Client: My target is a bacterial pyridoxamine 5'-phosphate oxidase N-terminal domain-containing protein: MSDLKHRIYAMGKELQLMNVATVSPDNKPRVRYVAGKMDQELNLRFSTHLSSPKIGHLKANPVVSVTLGASHPGSPQWLQVEGRAEIMTSKEEREAFWFDALGAYFKGPDDPVYCIVLIRPTRIELGSIENPQPEVWQ

The starting design is an antibody Fv: VH: QVQLVQSGAEVKKPGASVKVSCKASGYTSRSDGFHWVRQAPGQGLEWMGRILIVNGDTKYAPRLQDRVTMTRDTSTSTVYMELSSLRSEDTAVYYCARSSSRKSDMDYWGQGTTVTVSS VL: DVVMTQSPLSLPVTLGQPASISCKSSQSVLKFFGKIQFNWFQQRPGQSPRRLIYEASKLDSGVPDRFSGSGSGTDFTLKISRVEAEDVGVYYCMQDRLGIRTFGQGTRLEIK

In silico complex, binder last:
Amino acid sequence: MSDLKHRIYAMGKELQLMNVATVSPDNKPRVRYVAGKMDQELNLRFSTHLSSPKIGHLKANPVVSVTLGASHPGSPQWLQVEGRAEIMTSKEEREAFWFDALGAYFKGPDDPVYCIVLIRPTRIELGSIENPQPEVWQ
Amino acid sequence: QVQLVQSGAEVKKPGASVKVSCKASGYTSRSDGFHWVRQAPGQGLEWMGRILIVNGDTKYAPRLQDRVTMTRDTSTSTVYMELSSLRSEDTAVYYCARSSSRKSDMDYWGQGTTVTVSS
Amino acid sequence: DVVMTQSPLSLPVTLGQPASISCKSSQSVLKFFGKIQFNWFQQRPGQSPRRLIYEASKLDSGVPDRFSGSGSGTDFTLKISRVEAEDVGVYYCMQDRLGIRTFGQGTRLEIK
Repeated sequence: MSDLKHRIYAMGKELQLMNVATVSPDNKPRVRYVAGKMDQELNLRFSTHLSSPKIGHLKANPVVSVTLGASHPGSPQWLQVEGRAEIMTSKEEREAFWFDALGAYFKGPDDPVYCIVLIRPTRIELGSIENPQPEVWQ
Repeated sequence: QVQLVQSGAEVKKPGASVKVSCKASGYTSRSDGFHWVRQAPGQGLEWMGRILIVNGDTKYAPRLQDRVTMTRDTSTSTVYMELSSLRSEDTAVYYCARSSSRKSDMDYWGQGTTVTVSS
Repeated sequence: DVVMTQSPLSLPVTLGQPASISCKSSQSVLKFFGKIQFNWFQQRPGQSPRRLIYEASKLDSGVPDRFSGSGSGTDFTLKISRVEAEDVGVYYCMQDRLGIRTFGQGTRLEIK
């Protein structure tokens, strides 16, 4: 794993709030908070309800923009991700992502409305307060 | 109804390890989490950690993370807590407790297992 | 670690009178997906603990309505409107921050 890849993963590996932007059918930007994390291949995952409007957006246009890695105004670094989303409903994906706080929203990992959105990055920018130019992973 | 039955009392010497089991019966789910909470004599409750049945994910109290290991056996509906490098201050009653996916955080508790660490 | 500080630690109460227990958190208690990650537990003498209140103010099943919880941020309160003999025991608050739980040190409620 390259040095940049390692540093990006270190920022995204733990469950955290992410902002996921989608394009609606009427060509408007829509963004919302989701809870998700990054794997060692830098793919992002978050859970959502299958009936959510974002699922309709993603089926029509899978291109997304995501921000993560900053938790407050003084955060020294952040990530901006461009990628494509895939909606995952397999038992394996749902079980692997499950964490106990999801029980407030879903009946369990077998709840038929519980799904995982997998985002495969095409470009990741690592931004920082110290550097005006982001480091780019592609 | 859910019942949690724990293994019996243990007497250990400093430096040893102890492994306590907790068997769940009744209405259980793969979404369940199992916690371990200990209580030293005359003291309050100390959360040690939890394990999720569905994927084995664990979270440990930072003070104990280097000494505690939690495992599960889904075929027998049993969870285990192992505490290593025992010290006299680890003398306590060790409880297991169940959480479910439906707003039930530690809603069922086991009977407790007394672990005594003495030289 | 998030530190939960209860007061008082010892609470002698006359039967039929109200009781109030305070719990203060060293950090603002987390709302996860809009749900307050704060609970109250009761441990009667010689028994395992049981949950009384979840999400700061919601009564668990089978808990008498003389119990109530309130609070947000760092300050939380458990109240018993009229103390009964069966309420004797130790009461603990607990928070959950991203899977890490911490208990308060406990408040021992006794009948005068």

With the heavy chain (HC) and light chain (LC) each numbered sequentially, how does it sit?

Consultant: Every structure and outcome here is computed, with no laboratory measurement behind it. HC Arg50 and LC Arg101 both form salt bridges with target Asp100. HC Ser31, Leu52 and Val54 rest against a target patch that includes Trp98, Phe99 and Pro109. HC Asn55 hydrogen-bonds to the target backbone at Glu95 and Trp98, and HC Ser101 does so at Lys107. HC Arg30 pairs with target Glu95 and Asp110, close to the like charge of Lys91. LC Phe32 lies against target Phe99 and Ala101, and LC Phe33 against target Tyr105.

Client: Does HC R102N bind more tightly or more loosely than this starting design?

Consultant: Neither; it is predicted to bind about as well. Arginine and asparagine both just graze target Gly103, so little seems at stake. The starting design remains the incumbent, the best so far.

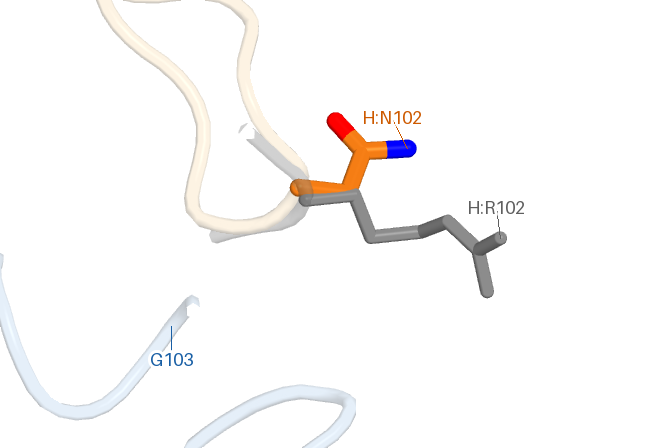
HC R102N beside target Gly103, with the old side chain gray, the new one orange and the target blue. Throughout, dashed lines are the polar contacts of just the one model drawn; only those that persist from model to model count as bonds in the text.

Client: Compare LC G99L with the incumbent: which binds more tightly?

Consultant: They look equivalent in the prediction, so the incumbent stays. The glycine has no steady contact, and leucine only brushes target Phe99, Asp100 and Ala101, while HC Ser31 loses its packing against target Pro109.

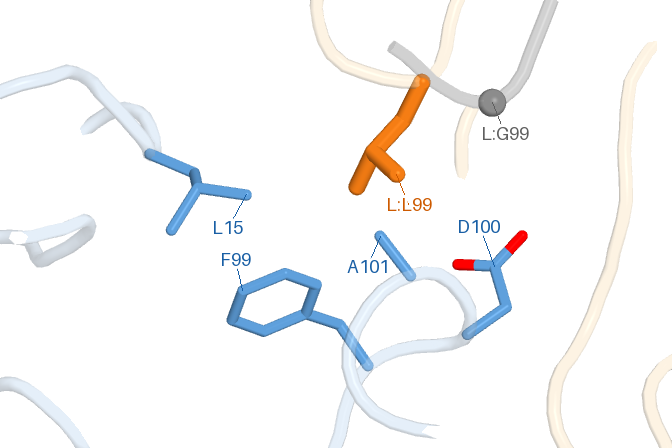
LC G99L with target Leu15, Phe99, Asp100 and Ala101.

Client: What happens to binding with LC F32V?

Consultant: Predicted binding decreases, and the swap is dropped. The phenylalanine ring leans on target Phe99 and Ala101, whereas the valine design cannot be placed reliably. Valine is short and branches next to the backbone, so it may fail to reach that surface.

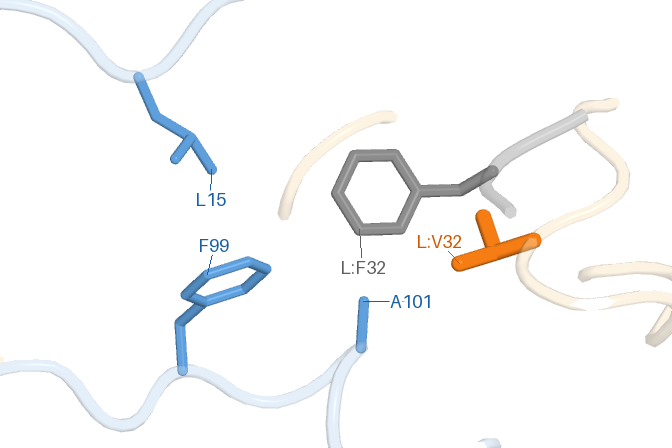
LC F32V with target Leu15, Phe99 and Ala101.

Client: Does HC R30K + HC S31G + LC K58T strengthen binding?

Consultant: Yes, it strengthens predicted binding, and all three swaps enter the incumbent. HC Lys30 keeps the salt bridges to target Glu95 and Asp110, still near Lys91, and adds packing against Pro109 and Asp110. HC Gly31 only skims target Trp98 and Pro109, where serine rests more firmly. LC position 58 has no steady contact either way. Slimmer lysine may fit more closely while supplying the same charge, but no single swap can take the credit.

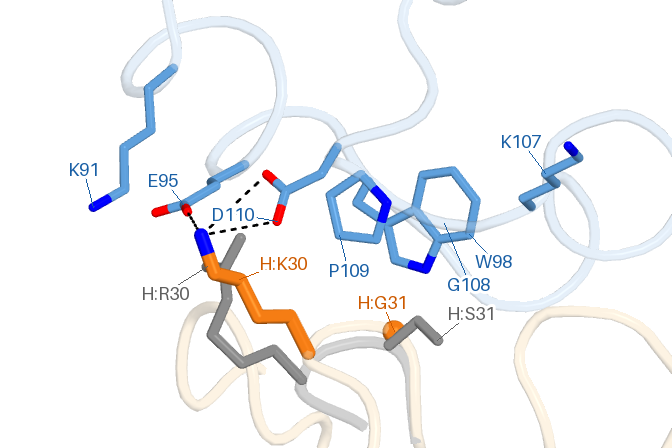
HC R30K + HC S31G with target Lys91, Glu95, Trp98, Pro109 and Asp110.

Client: Should I expect HC K30T + LC T58N + LC R101Y to boost binding?

Consultant: No, expect about the same, so the incumbent stands. HC Thr30 gives up both salt bridges and just grazes target Pro109 and Asp110. LC Tyr101 loses the bridge to target Asp100, and LC position 58 stays out of contact. Elsewhere, target Ala104 trades LC Lys35 for LC Phe33, and LC Phe32 leaves target Phe99. Those salt bridges appear dispensable in this combination, perhaps partly because HC Arg50 still serves target Asp100.

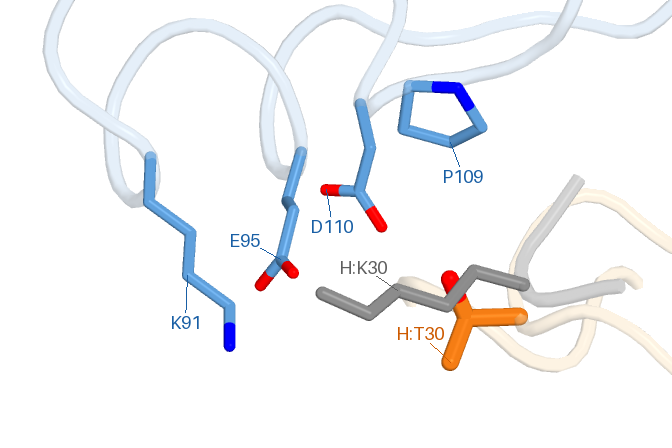
HC K30T with target Lys91, Glu95, Pro109 and Asp110.

Client: Does HC N55D gain or lose affinity?

Consultant: It loses much of its predicted affinity and is set aside, with no dependable placement on the target. Asparagine hydrogen-bonds to the backbone of target Glu95 and Trp98. Aspartate's side chain cannot donate such bonds and would bring negative charge near that glutamate, either of which could explain the loss.

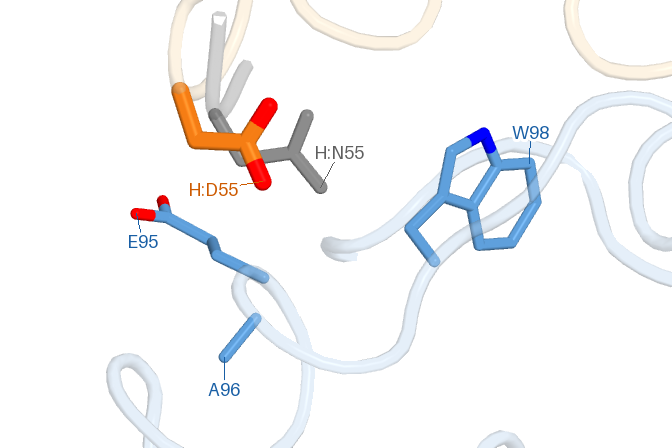
HC N55D laid onto the earlier design's pose, with target Glu95, Ala96 and Trp98.

Client: Does HC V54F bind more tightly or more loosely than the incumbent?

Consultant: Far more loosely, by prediction, so valine stays. It nestles against target Glu95, Trp98 and Pro109, while the phenylalanine design finds no convincing arrangement. The ring is probably too bulky for that space.

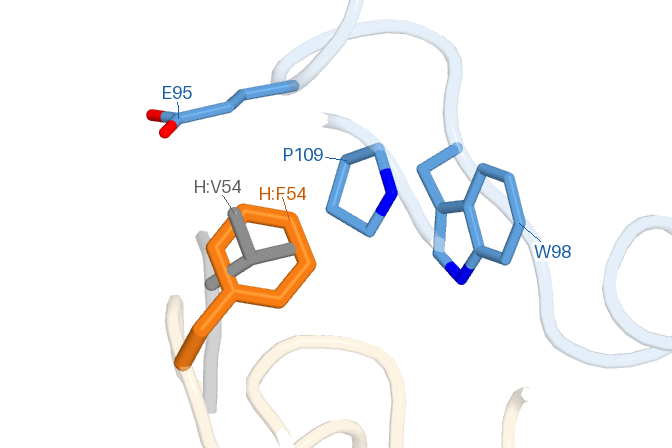
HC V54F with target Glu95, Trp98 and Pro109.

Client: Which binds more tightly, HC K30F + HC G31N + LC G34R or the incumbent?

Consultant: The incumbent, by a wide predicted margin. The design removes the lysine that pairs with target Glu95 and Asp110. It also puts side chains on two glycines, HC Gly31 beside target Trp98 and Pro109, and LC Gly34 beside target Tyr105. Crowding is plausible, but the new contacts are uncertain and the swaps cannot be separated.

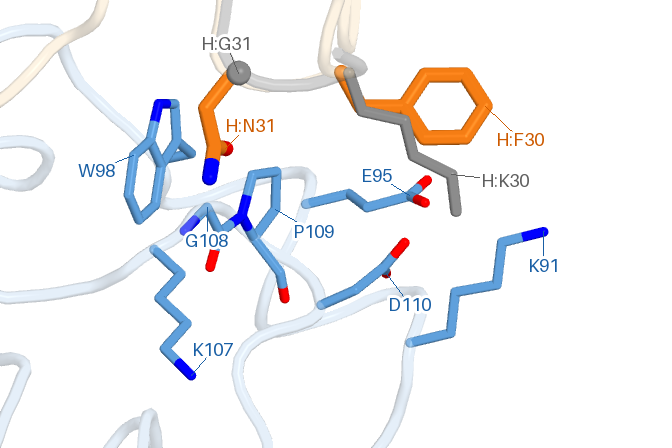
HC K30F + HC G31N laid onto the earlier design's pose, with target Glu95, Trp98, Pro109 and Asp110.

Client: What does HC N55R do to binding?

Consultant: Computed binding falls sharply, and asparagine is retained. Its hydrogen bonds to target Glu95 and Trp98 give way to an uncertain pose. Arginine can donate hydrogen bonds but is much longer. Since both charges fare badly here, the site seems to need a short, neutral amide.

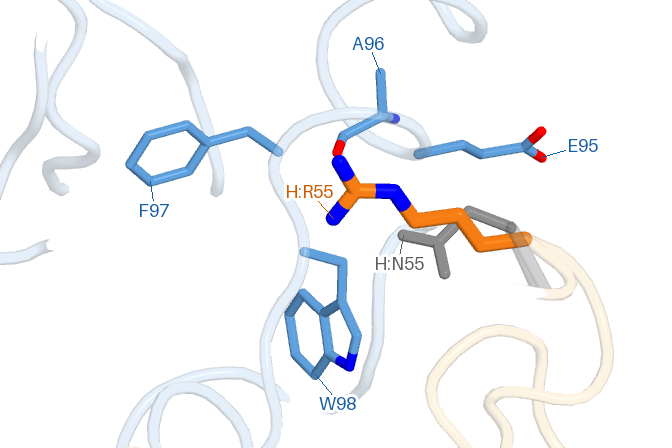
HC N55R laid onto the earlier design's pose, with target Glu95, Ala96, Phe97 and Trp98.

Client: Does HC K30I + LC F32T + LC L98I strengthen binding?

Consultant: No, modelled binding gets much weaker, with no reliable placement, and the incumbent holds. Isoleucine cannot make the salt bridges of HC Lys30, and threonine replaces a ring lying against target Leu15, Phe99 and Ala101. LC Leu98 has no steady contact to lose. Threonine's shape recalls the earlier valine at LC position 32, though any of the three swaps may contribute.

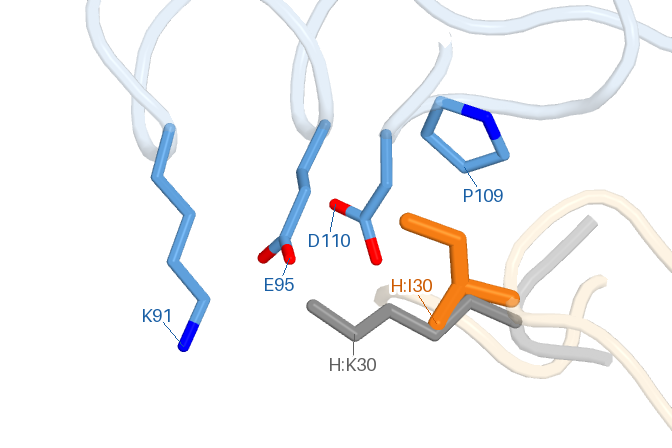
HC K30I laid onto the earlier design's pose, with target Lys91, Glu95, Pro109 and Asp110.

Client: Is a boost likely from HC S101D?

Consultant: No, expect a steep decline, so serine stays. Its hydroxyl hydrogen-bonds to the backbone of target Lys107, and the aspartate design has no trustworthy pose. A larger, charged group probably suits that backbone poorly, and nearby target Asp100 may repel it.

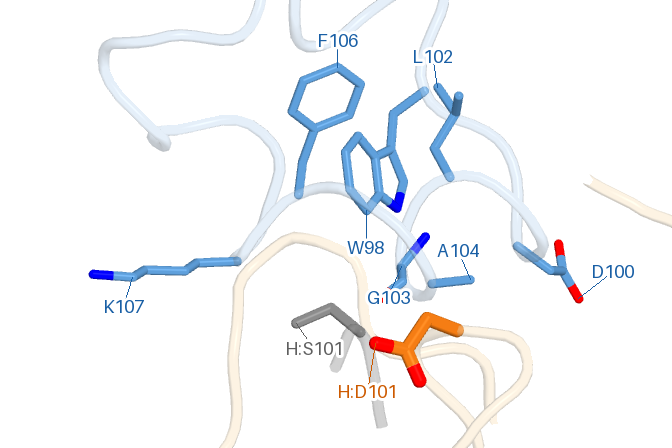
HC S101D laid onto the earlier design's pose, with target Trp98, Asp100, Phe106 and Lys107.

Client: Does HC R102F + LC F33Y + LC G34E gain or lose affinity?

Consultant: It loses a great deal of predicted affinity and is discarded. In the incumbent, HC Arg102 lies against target Lys107. LC Phe33 rests on target Leu102 and Tyr105, with a backbone hydrogen bond to the latter, which LC Gly34 also brushes. An added hydroxyl and carboxylate might disturb this largely nonpolar contact, but with three swaps and no clear pose, the cause stays open.

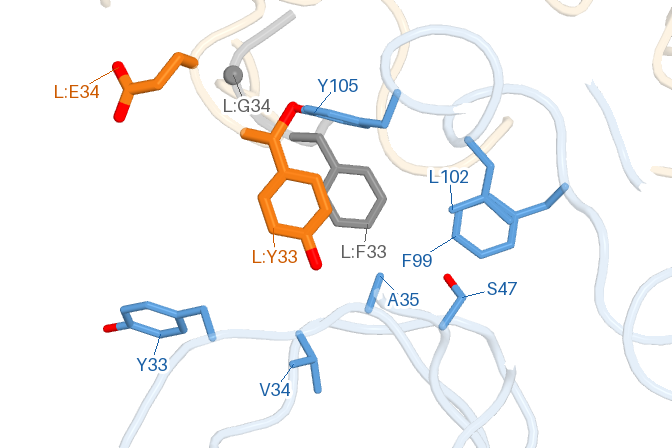
LC F33Y + LC G34E with target residues including Phe99, Leu102 and Tyr105.

Client: Is binding tighter or looser with LC D60T?

Consultant: Tighter, in the prediction, making this the incumbent. Neither residue steadily touches the target. Elsewhere, HC Lys103 gains packing against target Ala101 and Gly103, and LC Phe33 against target Ala104, while LC Phe32 leaves target Phe99 and LC Lys35 leaves target Ala104. The effect seems indirect, and the contacts do not show how it arises.

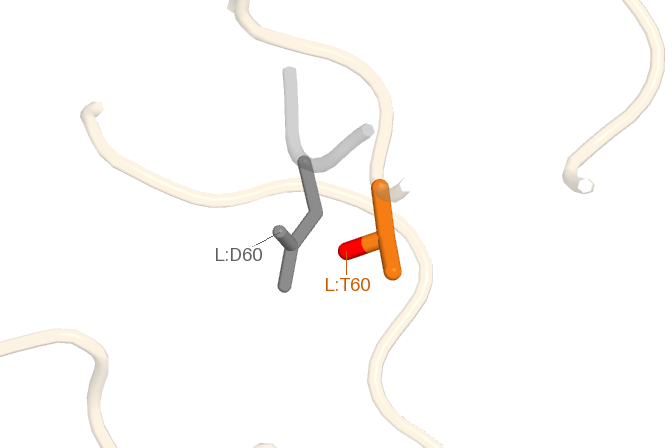
LC D60T, with no target residue close enough to be drawn.

Client: Compare LC F32L with the incumbent: which binds more tightly?

Consultant: The leucine design does, as modelled, and it becomes the incumbent. Phenylalanine by now rests only on target Ala101, whereas leucine reaches both Ala101 and Ala104. Leucine is longer than valine or threonine and more flexible than a ring, which may suit these two small methyl groups.

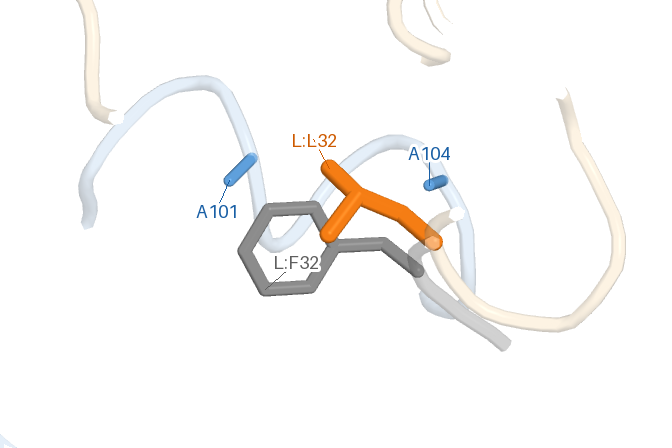
LC F32L with target Ala101 and Ala104.

Client: What happens with LC R97Y?

Consultant: Predicted binding stays put, and so does the incumbent. Neither side chain makes steady target contact. HC Lys30 regains a salt bridge to target Asp110 that the incumbent lacks, without evident benefit.

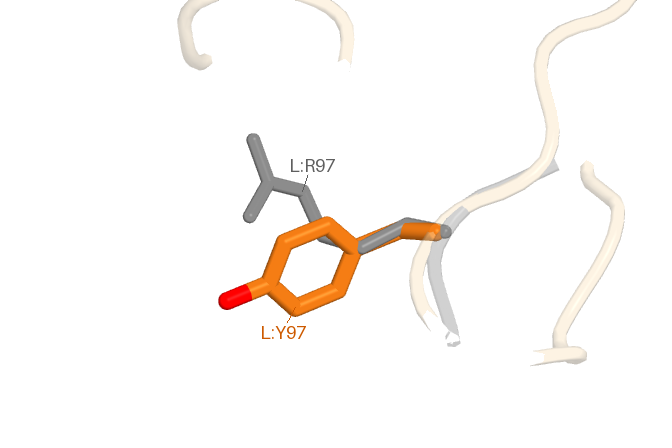
LC R97Y, with no target residue near enough to show.

Client: Does HC D57I + HC S101V + LC R101S strengthen binding?

Consultant: No, computed binding gets far weaker, with no credible pose, and the design is dropped. HC Asp57 has no steady contact, but valine removes the hydroxyl that bonds to target Lys107, and LC Ser101 cannot form the salt bridge with target Asp100. The earlier aspartate result makes the loss of HC Ser101 a suspect, though this design does not isolate it.

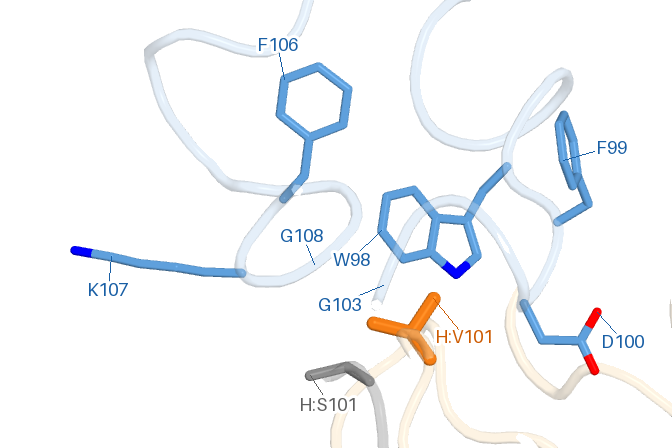
HC S101V laid onto the earlier design's pose, with target Trp98, Asp100, Phe106 and Lys107.

Client: Which design is best overall?

Consultant: The one carrying HC R30K + HC S31G + LC F32L + LC K58T + LC D60T. It is predicted to bind far better than the start, with a confidently modelled interface. Its sequence is: VH: QVQLVQSGAEVKKPGASVKVSCKASGYTSKGDGFHWVRQAPGQGLEWMGRILIVNGDTKYAPRLQDRVTMTRDTSTSTVYMELSSLRSEDTAVYYCARSSSRKSDMDYWGQGTTVTVSS VL: DVVMTQSPLSLPVTLGQPASISCKSSQSVLKLFGKIQFNWFQQRPGQSPRRLIYEASTLTSGVPDRFSGSGSGTDFTLKISRVEAEDVGVYYCMQDRLGIRTFGQGTRLEIK

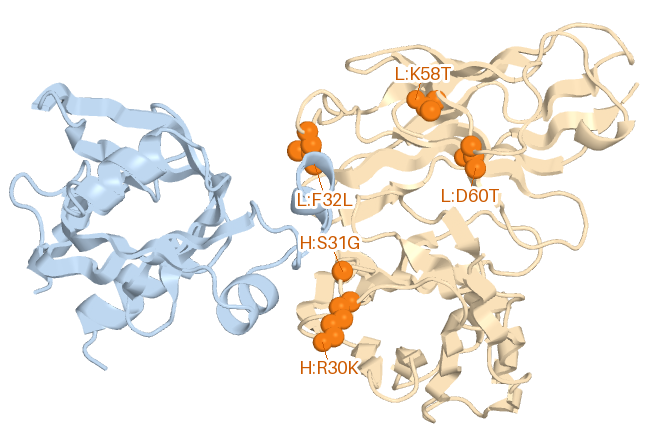
The whole final complex, with the target pale blue, the binder pale orange and side chains that differ from the start as orange spheres.

Client: What does this target want from a binder?

Consultant: The predictions favor small, neutral hydrogen bonders against its backbone: HC Asn55 for target Glu95, Ala96 and Trp98, and HC Ser101 for target Lys107. They also favor nonpolar side chains of matching size, with compact HC Val54 against target Trp98 and Pro109, and LC Leu32 across target Ala101 and Ala104.

HC Leu52, HC Lys103, LC Phe33 and LC Lys35 add packing, and HC Arg50 and LC Arg101 pair with target Asp100, though none of these is swapped alone. The charges at HC positions 30 and 102 and LC position 101 look replaceable in some designs, and threonine is favored at LC position 60 despite making no steady contact.

The predictions argue against charge at HC position 55, aspartate at HC position 101, a bulky ring at HC position 54, and a short side chain branched near the backbone at LC position 32.